# Designing a nanobody against an ECF sigma-24 subunit

The binder covers a largely helical surface near the N-terminus of its target, an ECF-subfamily RNA polymerase sigma-24 subunit from Odoribacteraceae. Hydrophobic side chains lie there between acidic and basic ones. None of these nanobodies was made or assayed; every structure and binding effect is a prediction.

Target sequence: MIQHASIDDSTLFERITRHDAEAFGIVMRRYAGALYAFAFRIVGDTLAAEDIVQEVFINLWEKRRKLSPGPSLRNFLYLAVRNLSLNHLRMQKNHLAQTNAYLFEQKAGLWVIEEERYRLLSEAIKQLPPRTATVIGYSCDGLSQEEIARKMGITVATVKLLKSHGIQKLKKILGPLSFLLVMMK

Starting nanobody: DVQLQESGGGSVQAGGSLTLSCTASGLNLRRYLVGWYRQAPGKERELIATIFRSGATIYKDSVQGRFIITRDNTGDNTKSTVTLQMNRLKPEDTAVYYCNTLSFRTGVETWGQGTRVTVSS

Predicted starting complex, target first:
Amino acid sequence: MIQHASIDDSTLFERITRHDAEAFGIVMRRYAGALYAFAFRIVGDTLAAEDIVQEVFINLWEKRRKLSPGPSLRNFLYLAVRNLSLNHLRMQKNHLAQTNAYLFEQKAGLWVIEEERYRLLSEAIKQLPPRTATVIGYSCDGLSQEEIARKMGITVATVKLLKSHGIQKLKKILGPLSFLLVMMK
Amino acid sequence: DVQLQESGGGSVQAGGSLTLSCTASGLNLRRYLVGWYRQAPGKERELIATIFRSGATIYKDSVQGRFIITRDNTGDNTKSTVTLQMNRLKPEDTAVYYCNTLSFRTGVETWGQGTRVTVSS
Repeated sequence: MIQHASIDDSTLFERITRHDAEAFGIVMRRYAGALYAFAFRIVGDTLAAEDIVQEVFINLWEKRRKLSPGPSLRNFLYLAVRNLSLNHLRMQKNHLAQTNAYLFEQKAGLWVIEEERYRLLSEAIKQLPPRTATVIGYSCDGLSQEEIARKMGITVATVKLLKSHGIQKLKKILGPLSFLLVMMK
Repeated sequence: DVQLQESGGGSVQAGGSLTLSCTASGLNLRRYLVGWYRQAPGKERELIATIFRSGATIYKDSVQGRFIITRDNTGDNTKSTVTLQMNRLKPEDTAVYYCNTLSFRTGVETWGQGTRVTVSS
């Protein structure tokens, strides 16, 4: 069993600055889904969002000796994703992408407040059974139930069942924080 | 539904080398972060090497310089193999070795069944 939920971020961050690959792996597993969802909301493209999140983790590792443990590791990760995502939109040569980059910059303060929401939702999803977590994750990515069924090799009816059970379990896990589920279709 | 398969495990004397391979049924590993973990008896499973889609690699300090993780992206891109070349093996490298993938979309991991590596002194 891989240790992940029992170690706080500040401990993991300190261990990463000391070249601890295991701590780095725990951070990747803890944040990957939430950072992807955040990137995808900005760029609207699955491949780009995946590449952005991977680049953030590569940069975290390569620059680990220069990072200050004082700032939140979480803030570093979300800000890095935001910056790479906005750069991605600016590199696109179409009006909608550049408009979205501008509007997102106007909301920068709101994204700081949203950071903990993404992390909490990601941790809750990881407590679900694997197939249920997969369905919920694809739903967060904006895939239709038919697309999810195709990717998983199961029926649409099974996708609906797994999603319903997943949302029910997430409500119990999140309790008063169940409003975080509004981010899901 | 996705299943990873490790191969290449076995017994070797200290100082020897082994090459482990990881493939997936029905899945091209090219798009995924792939890691190698190991679990010695009575110990927790530990990450020893990771390769990103870009080809960037990360190693645990105790294997840095001895182990090399690579991804074969040549030929037909519908299948790819991730390998772990293990050189200058030591008895403390004795463990069951697992490959794993991490979905950046979901945070969900997929694990192989493991391959045993035994290094005798």

Residues are numbered sequentially along each chain, not by an antibody scheme. Each round makes one edit to the baseline, the best binder so far.

## Round 1: F104A

Problem: Binder F104, in CDR3, rests against target A32, V53, Q54 and F57. Would F104A be worth keeping for binding?

Solution: Yes, predicted binding improves, and F104A enters the baseline. Alanine touches only target V53, while binder L33 now reaches target Q54. The ring may have crowded this spot, keeping its neighbours from settling.

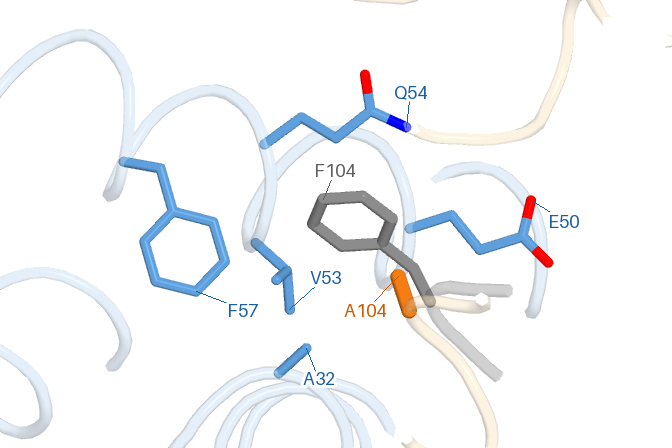
F104A near target A32, E50, V53, Q54 and F57, with the old side chain gray, the new one orange and target residues blue. Dashes in these pictures mark polar contacts in a single prediction; some don't hold up in repeat predictions, and the text doesn't count them.

## Round 2: A104G

Problem: Binder A104 contacts target V53. What would you anticipate from A104G?

Solution: A decline in predicted binding, so alanine stays. Glycine merely grazes target A32, G33 and Y36, and binder R31 loses its salt bridge to target E50. A methyl group probably supplies useful packing and steadies the loop.

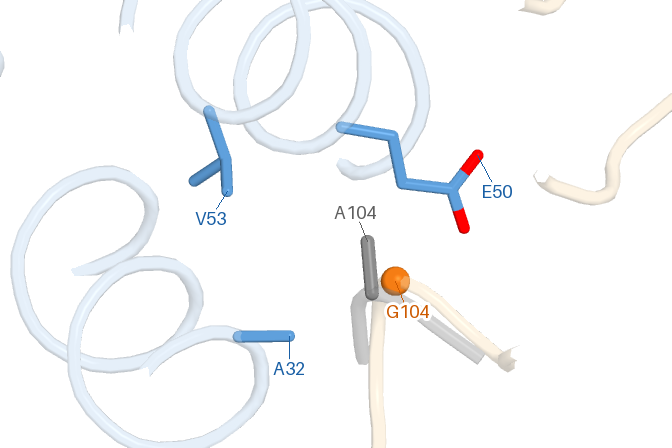
A104G near target A32, E50 and V53.

## Round 3: R105Y

Problem: Binder R105, in CDR3, lies against target Y36, T46 and E50, forming a salt bridge with E50. Is the R105Y variant tighter or looser than the baseline?

Solution: Far looser in the prediction, and it is dropped. Tyrosine retains only target Y36. A neutral ring presumably cannot replace a positive charge beside the glutamate.

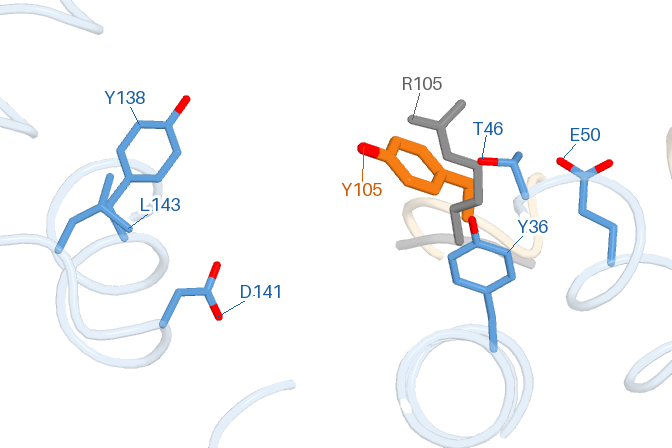
R105Y with target Y36, T46, E50, Y138, D141 and L143.

## Round 4: G107Q

Problem: Binder G107, in CDR3, just brushes target G33. Verdict on G107Q?

Solution: Neutral for predicted binding, so glycine stays. Glutamine sits against target G33, while binder A104 gains target A32, Y36 and a backbone hydrogen bond to E50. However, binder R31 loses its salt bridge to target E50, and binder R105 its packing there. Gains and losses may cancel.

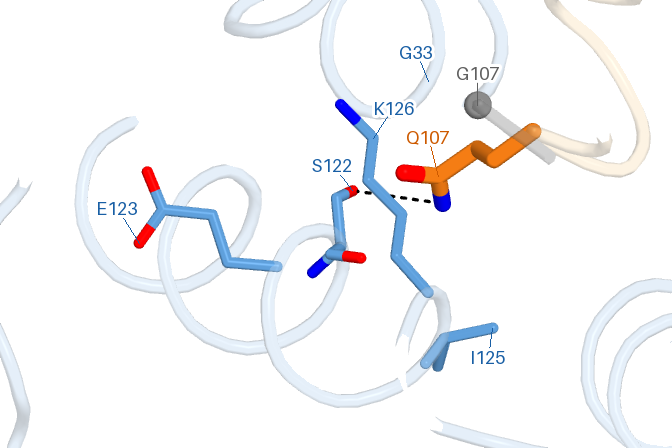
G107Q with target G33, S122, E123, I125 and K126.

## Round 5: R53L

Problem: Binder R53, in CDR2, makes a salt bridge with target D51 and a backbone hydrogen bond to target Q54. Is the R53L variant stronger or weaker than the baseline?

Solution: Weaker, as modelled, so arginine remains. The backbone bond survives, but leucine cannot pair with the aspartate, which likely explains the decline.

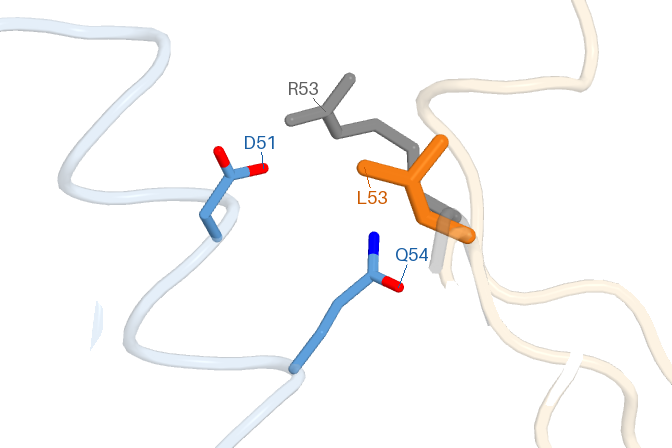
R53L beside target D51 and Q54.

## Round 6: Y59S

Problem: Binder Y59, in CDR2, has only glancing contact with target W61. Does Y59S strengthen the binder's hold?

Solution: No, predicted binding weakens, and tyrosine is retained. Serine only skims target A21. Such faint contacts do not explain the result.

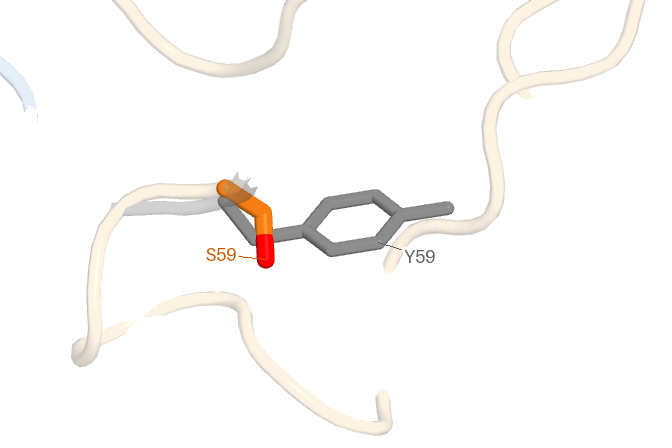
Y59S, with the old binder laid onto the new pose and no target residue close enough to draw.

## Round 7: R105T

Problem: Binder R105 touches target Y36 and T46 and pairs with target E50. Would R105T be worth adopting?

Solution: No, predicted binding declines sharply. Like tyrosine, threonine holds only target Y36. Since large and small neutral replacements both fare badly, arginine's charge and reach probably matter.

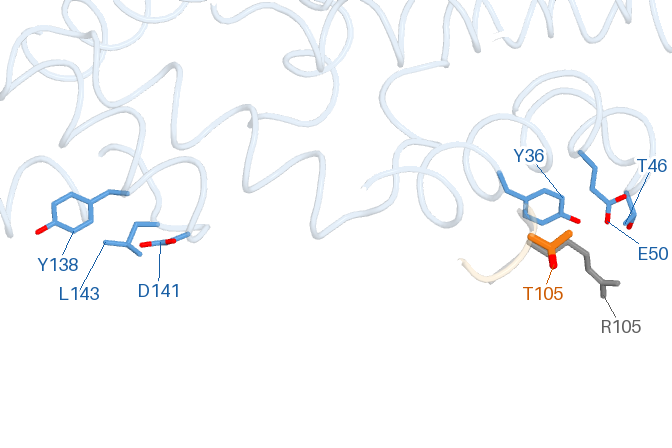
R105T with target Y36, T46, E50, Y138, D141 and L143.

## Round 8: F52T

Problem: Binder F52, in CDR2, nestles among target F24, M28, Q54, F57 and I58. What would you expect from F52T?

Solution: A steep decline in computed binding, so phenylalanine stays. Threonine reaches only target Q54 and I58, apparently leaving the hydrophobic patch of F24, M28 and F57 poorly covered.

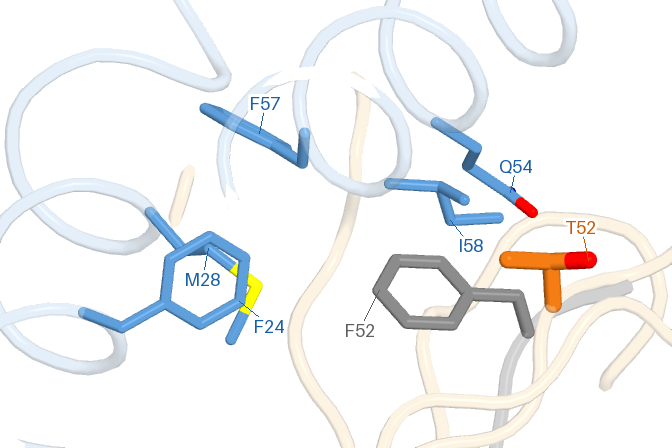
F52T among target F24, M28, Q54, F57 and I58.

## Round 9: L102T

Problem: Binder L102, in CDR3, leans on target M28 and R29. Is the L102T variant tighter or looser than the baseline?

Solution: It is predicted to be much looser and is set aside. Threonine loses target M28 and hardly reaches R29, although binder Y37 gains packing against R29. This shorter, polar side chain seems a poor partner for methionine.

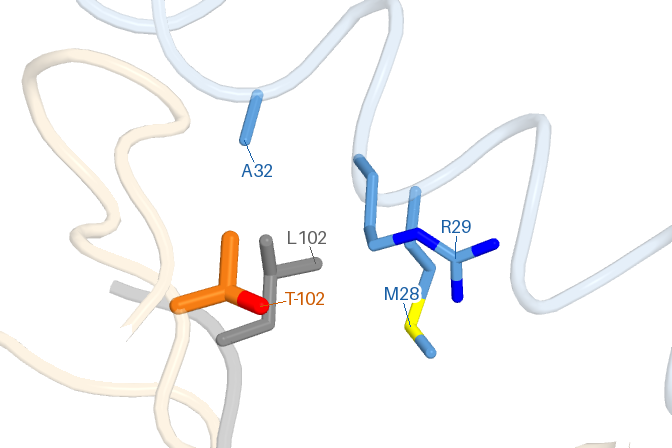
L102T near target M28, R29 and A32.

## Round 10: F52V

Problem: Binder F52 spans target F24, M28, Q54, F57 and I58. Verdict on F52V?

Solution: Highly detrimental in the prediction, so the baseline stands. Valine keeps only target Q54 and I58. New contacts from binder I58 to target I58 and binder A104 to target E50 do not compensate. Valine is nonpolar, so threonine's hydroxyl was probably not the main trouble.

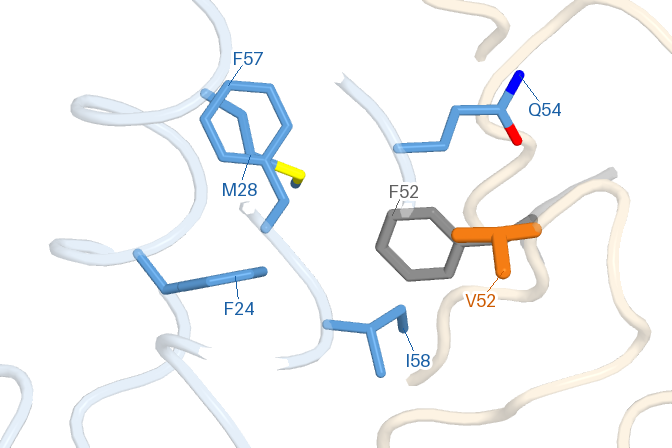
F52V among target F24, M28, Q54, F57 and I58.

## Round 11: L33I

Problem: Binder L33, in CDR1, touches target M28 and Q54. Is the L33I variant stronger or weaker than the baseline?

Solution: Stronger, as computed, and L33I joins F104A in the baseline. Isoleucine has the same partners, so the contacts alone do not explain the gain. Branching nearer the backbone may give a snugger fit.

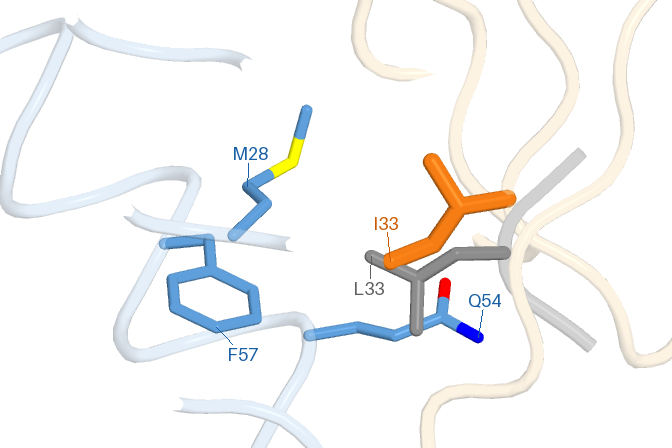
L33I near target M28, Q54 and F57.

## Round 12: F52L

Problem: Binder F52 still contacts target F24, M28, Q54, F57 and I58. Does F52L strengthen the binder's hold?

Solution: No, predicted binding becomes far weaker, and the edit is discarded. Leucine touches only target I58, though binder R105 regains a salt bridge with target E50. Even a sizeable aliphatic group seems unable to replace the broad aromatic ring.

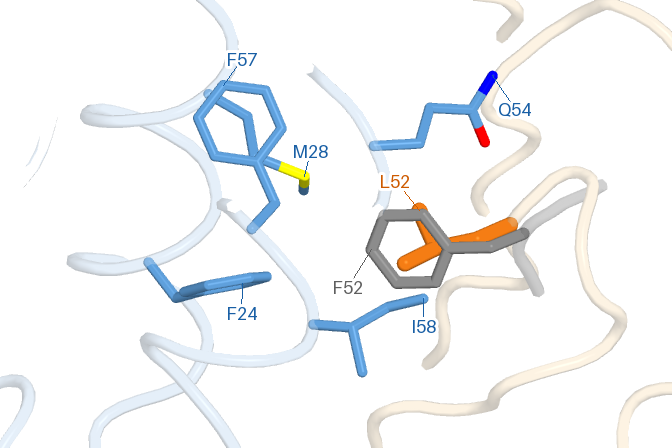
F52L among target F24, M28, Q54, F57 and I58.

## Round 13: I58M

Problem: Binder I58, in CDR2, lies against target F24 and W61. Would I58M be worth keeping?

Solution: Yes, predicted binding improves, and I58M enters the baseline. Methionine keeps both aromatic partners and adds target A21. Its longer, flexible chain may fit along the rings more comfortably.

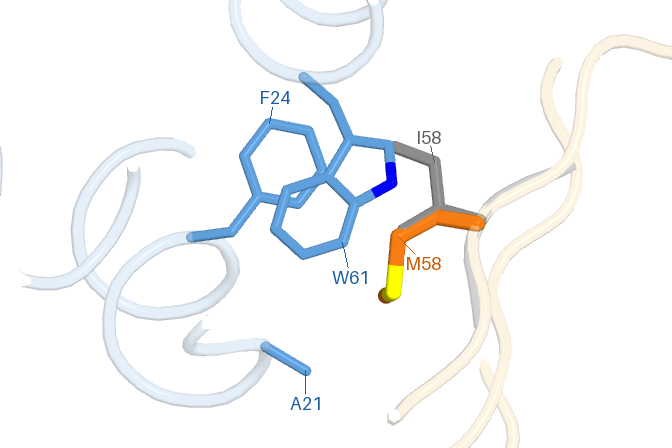
I58M beside target A21, F24 and W61.

## Round 14: L102V

Problem: Binder L102 rests on target M28 and R29. What would you anticipate from L102V?

Solution: A decline in modelled binding, so leucine stays. Valine keeps target R29 but seems too short for M28. Binder R31 also loses target L47 and its backbone hydrogen bond to Q54, and binder A104 loses target V53, suggesting a wider shift.

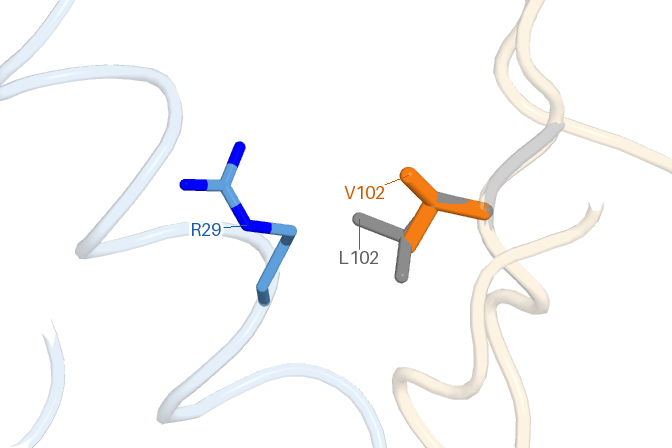
L102V near target R29, with the old binder laid onto the new pose.

## Round 15: M58Q

Problem: Binder M58 contacts target A21, F24 and W61. Is the M58Q variant tighter or looser than the baseline?

Solution: Neither; predicted affinity is about equal, and methionine stays. Glutamine keeps target F24 and W61 but loses A21, while binder R105 gains target T46. Length and flexibility may matter more here than hydrophobicity or the A21 contact.

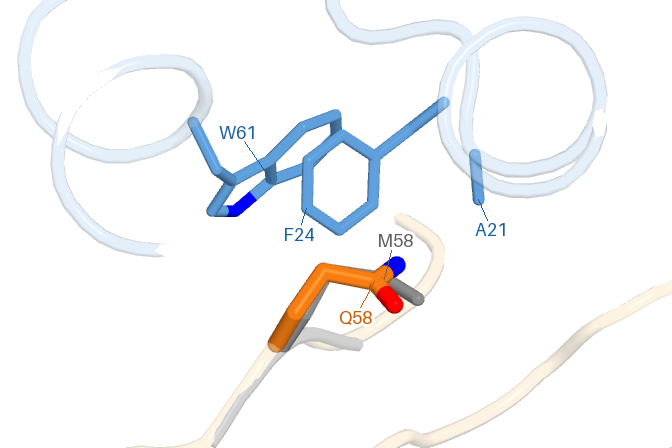
M58Q beside target A21, F24 and W61.

## Round 16: L102F

Problem: Binder L102 meets target M28 and R29. Verdict on L102F?

Solution: Detrimental to predicted binding, so leucine remains. Phenylalanine keeps both partners and adds target A32, but binder I33 loses target M28. The ring may crowd its neighbour away from their shared methionine.

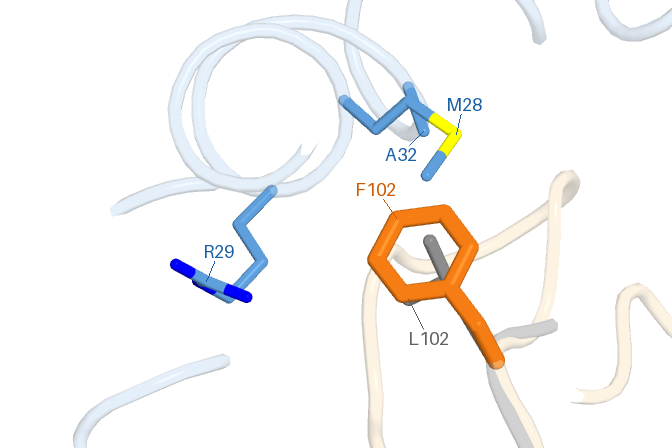
L102F near target M28, R29 and A32, with the old binder laid onto the new pose.

## The resulting design

The best design carries L33I, I58M and F104A. It is predicted to bind far better than the starting nanobody, with a confidently modelled interface.

Final nanobody: DVQLQESGGGSVQAGGSLTLSCTASGLNLRRYIVGWYRQAPGKERELIATIFRSGATMYKDSVQGRFIITRDNTGDNTKSTVTLQMNRLKPEDTAVYYCNTLSARTGVETWGQGTRVTVSS

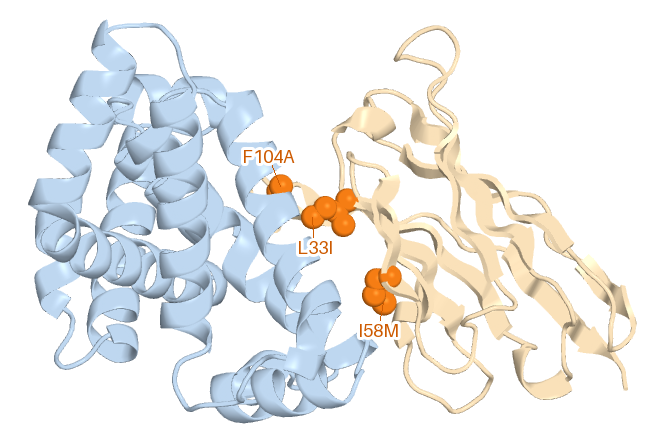
The final complex, with the target pale blue, the binder pale orange and side chains that differ from the start as orange spheres.

## What this target wants

The predictions favor close-fitting side chains around target F24, M28 and F57. Binder position 52 does best with phenylalanine, position 33 with isoleucine and position 102 with mid-sized leucine. Position 104 prefers alanine to either phenylalanine or glycine. Against target F24 and W61, position 58 suits a long, flexible residue such as methionine or glutamine.

They also favor complementary charges, with binder R105 facing target E50 and binder R53 facing target D51. In the final model, binder R31 pairs with both acids and binder E109 with target R29, although neither binder residue was varied.

The edits to avoid, by these predictions, are those that remove the ring at binder position 52, neutralize 105 or 53, shrink or enlarge 102, or put serine at 59.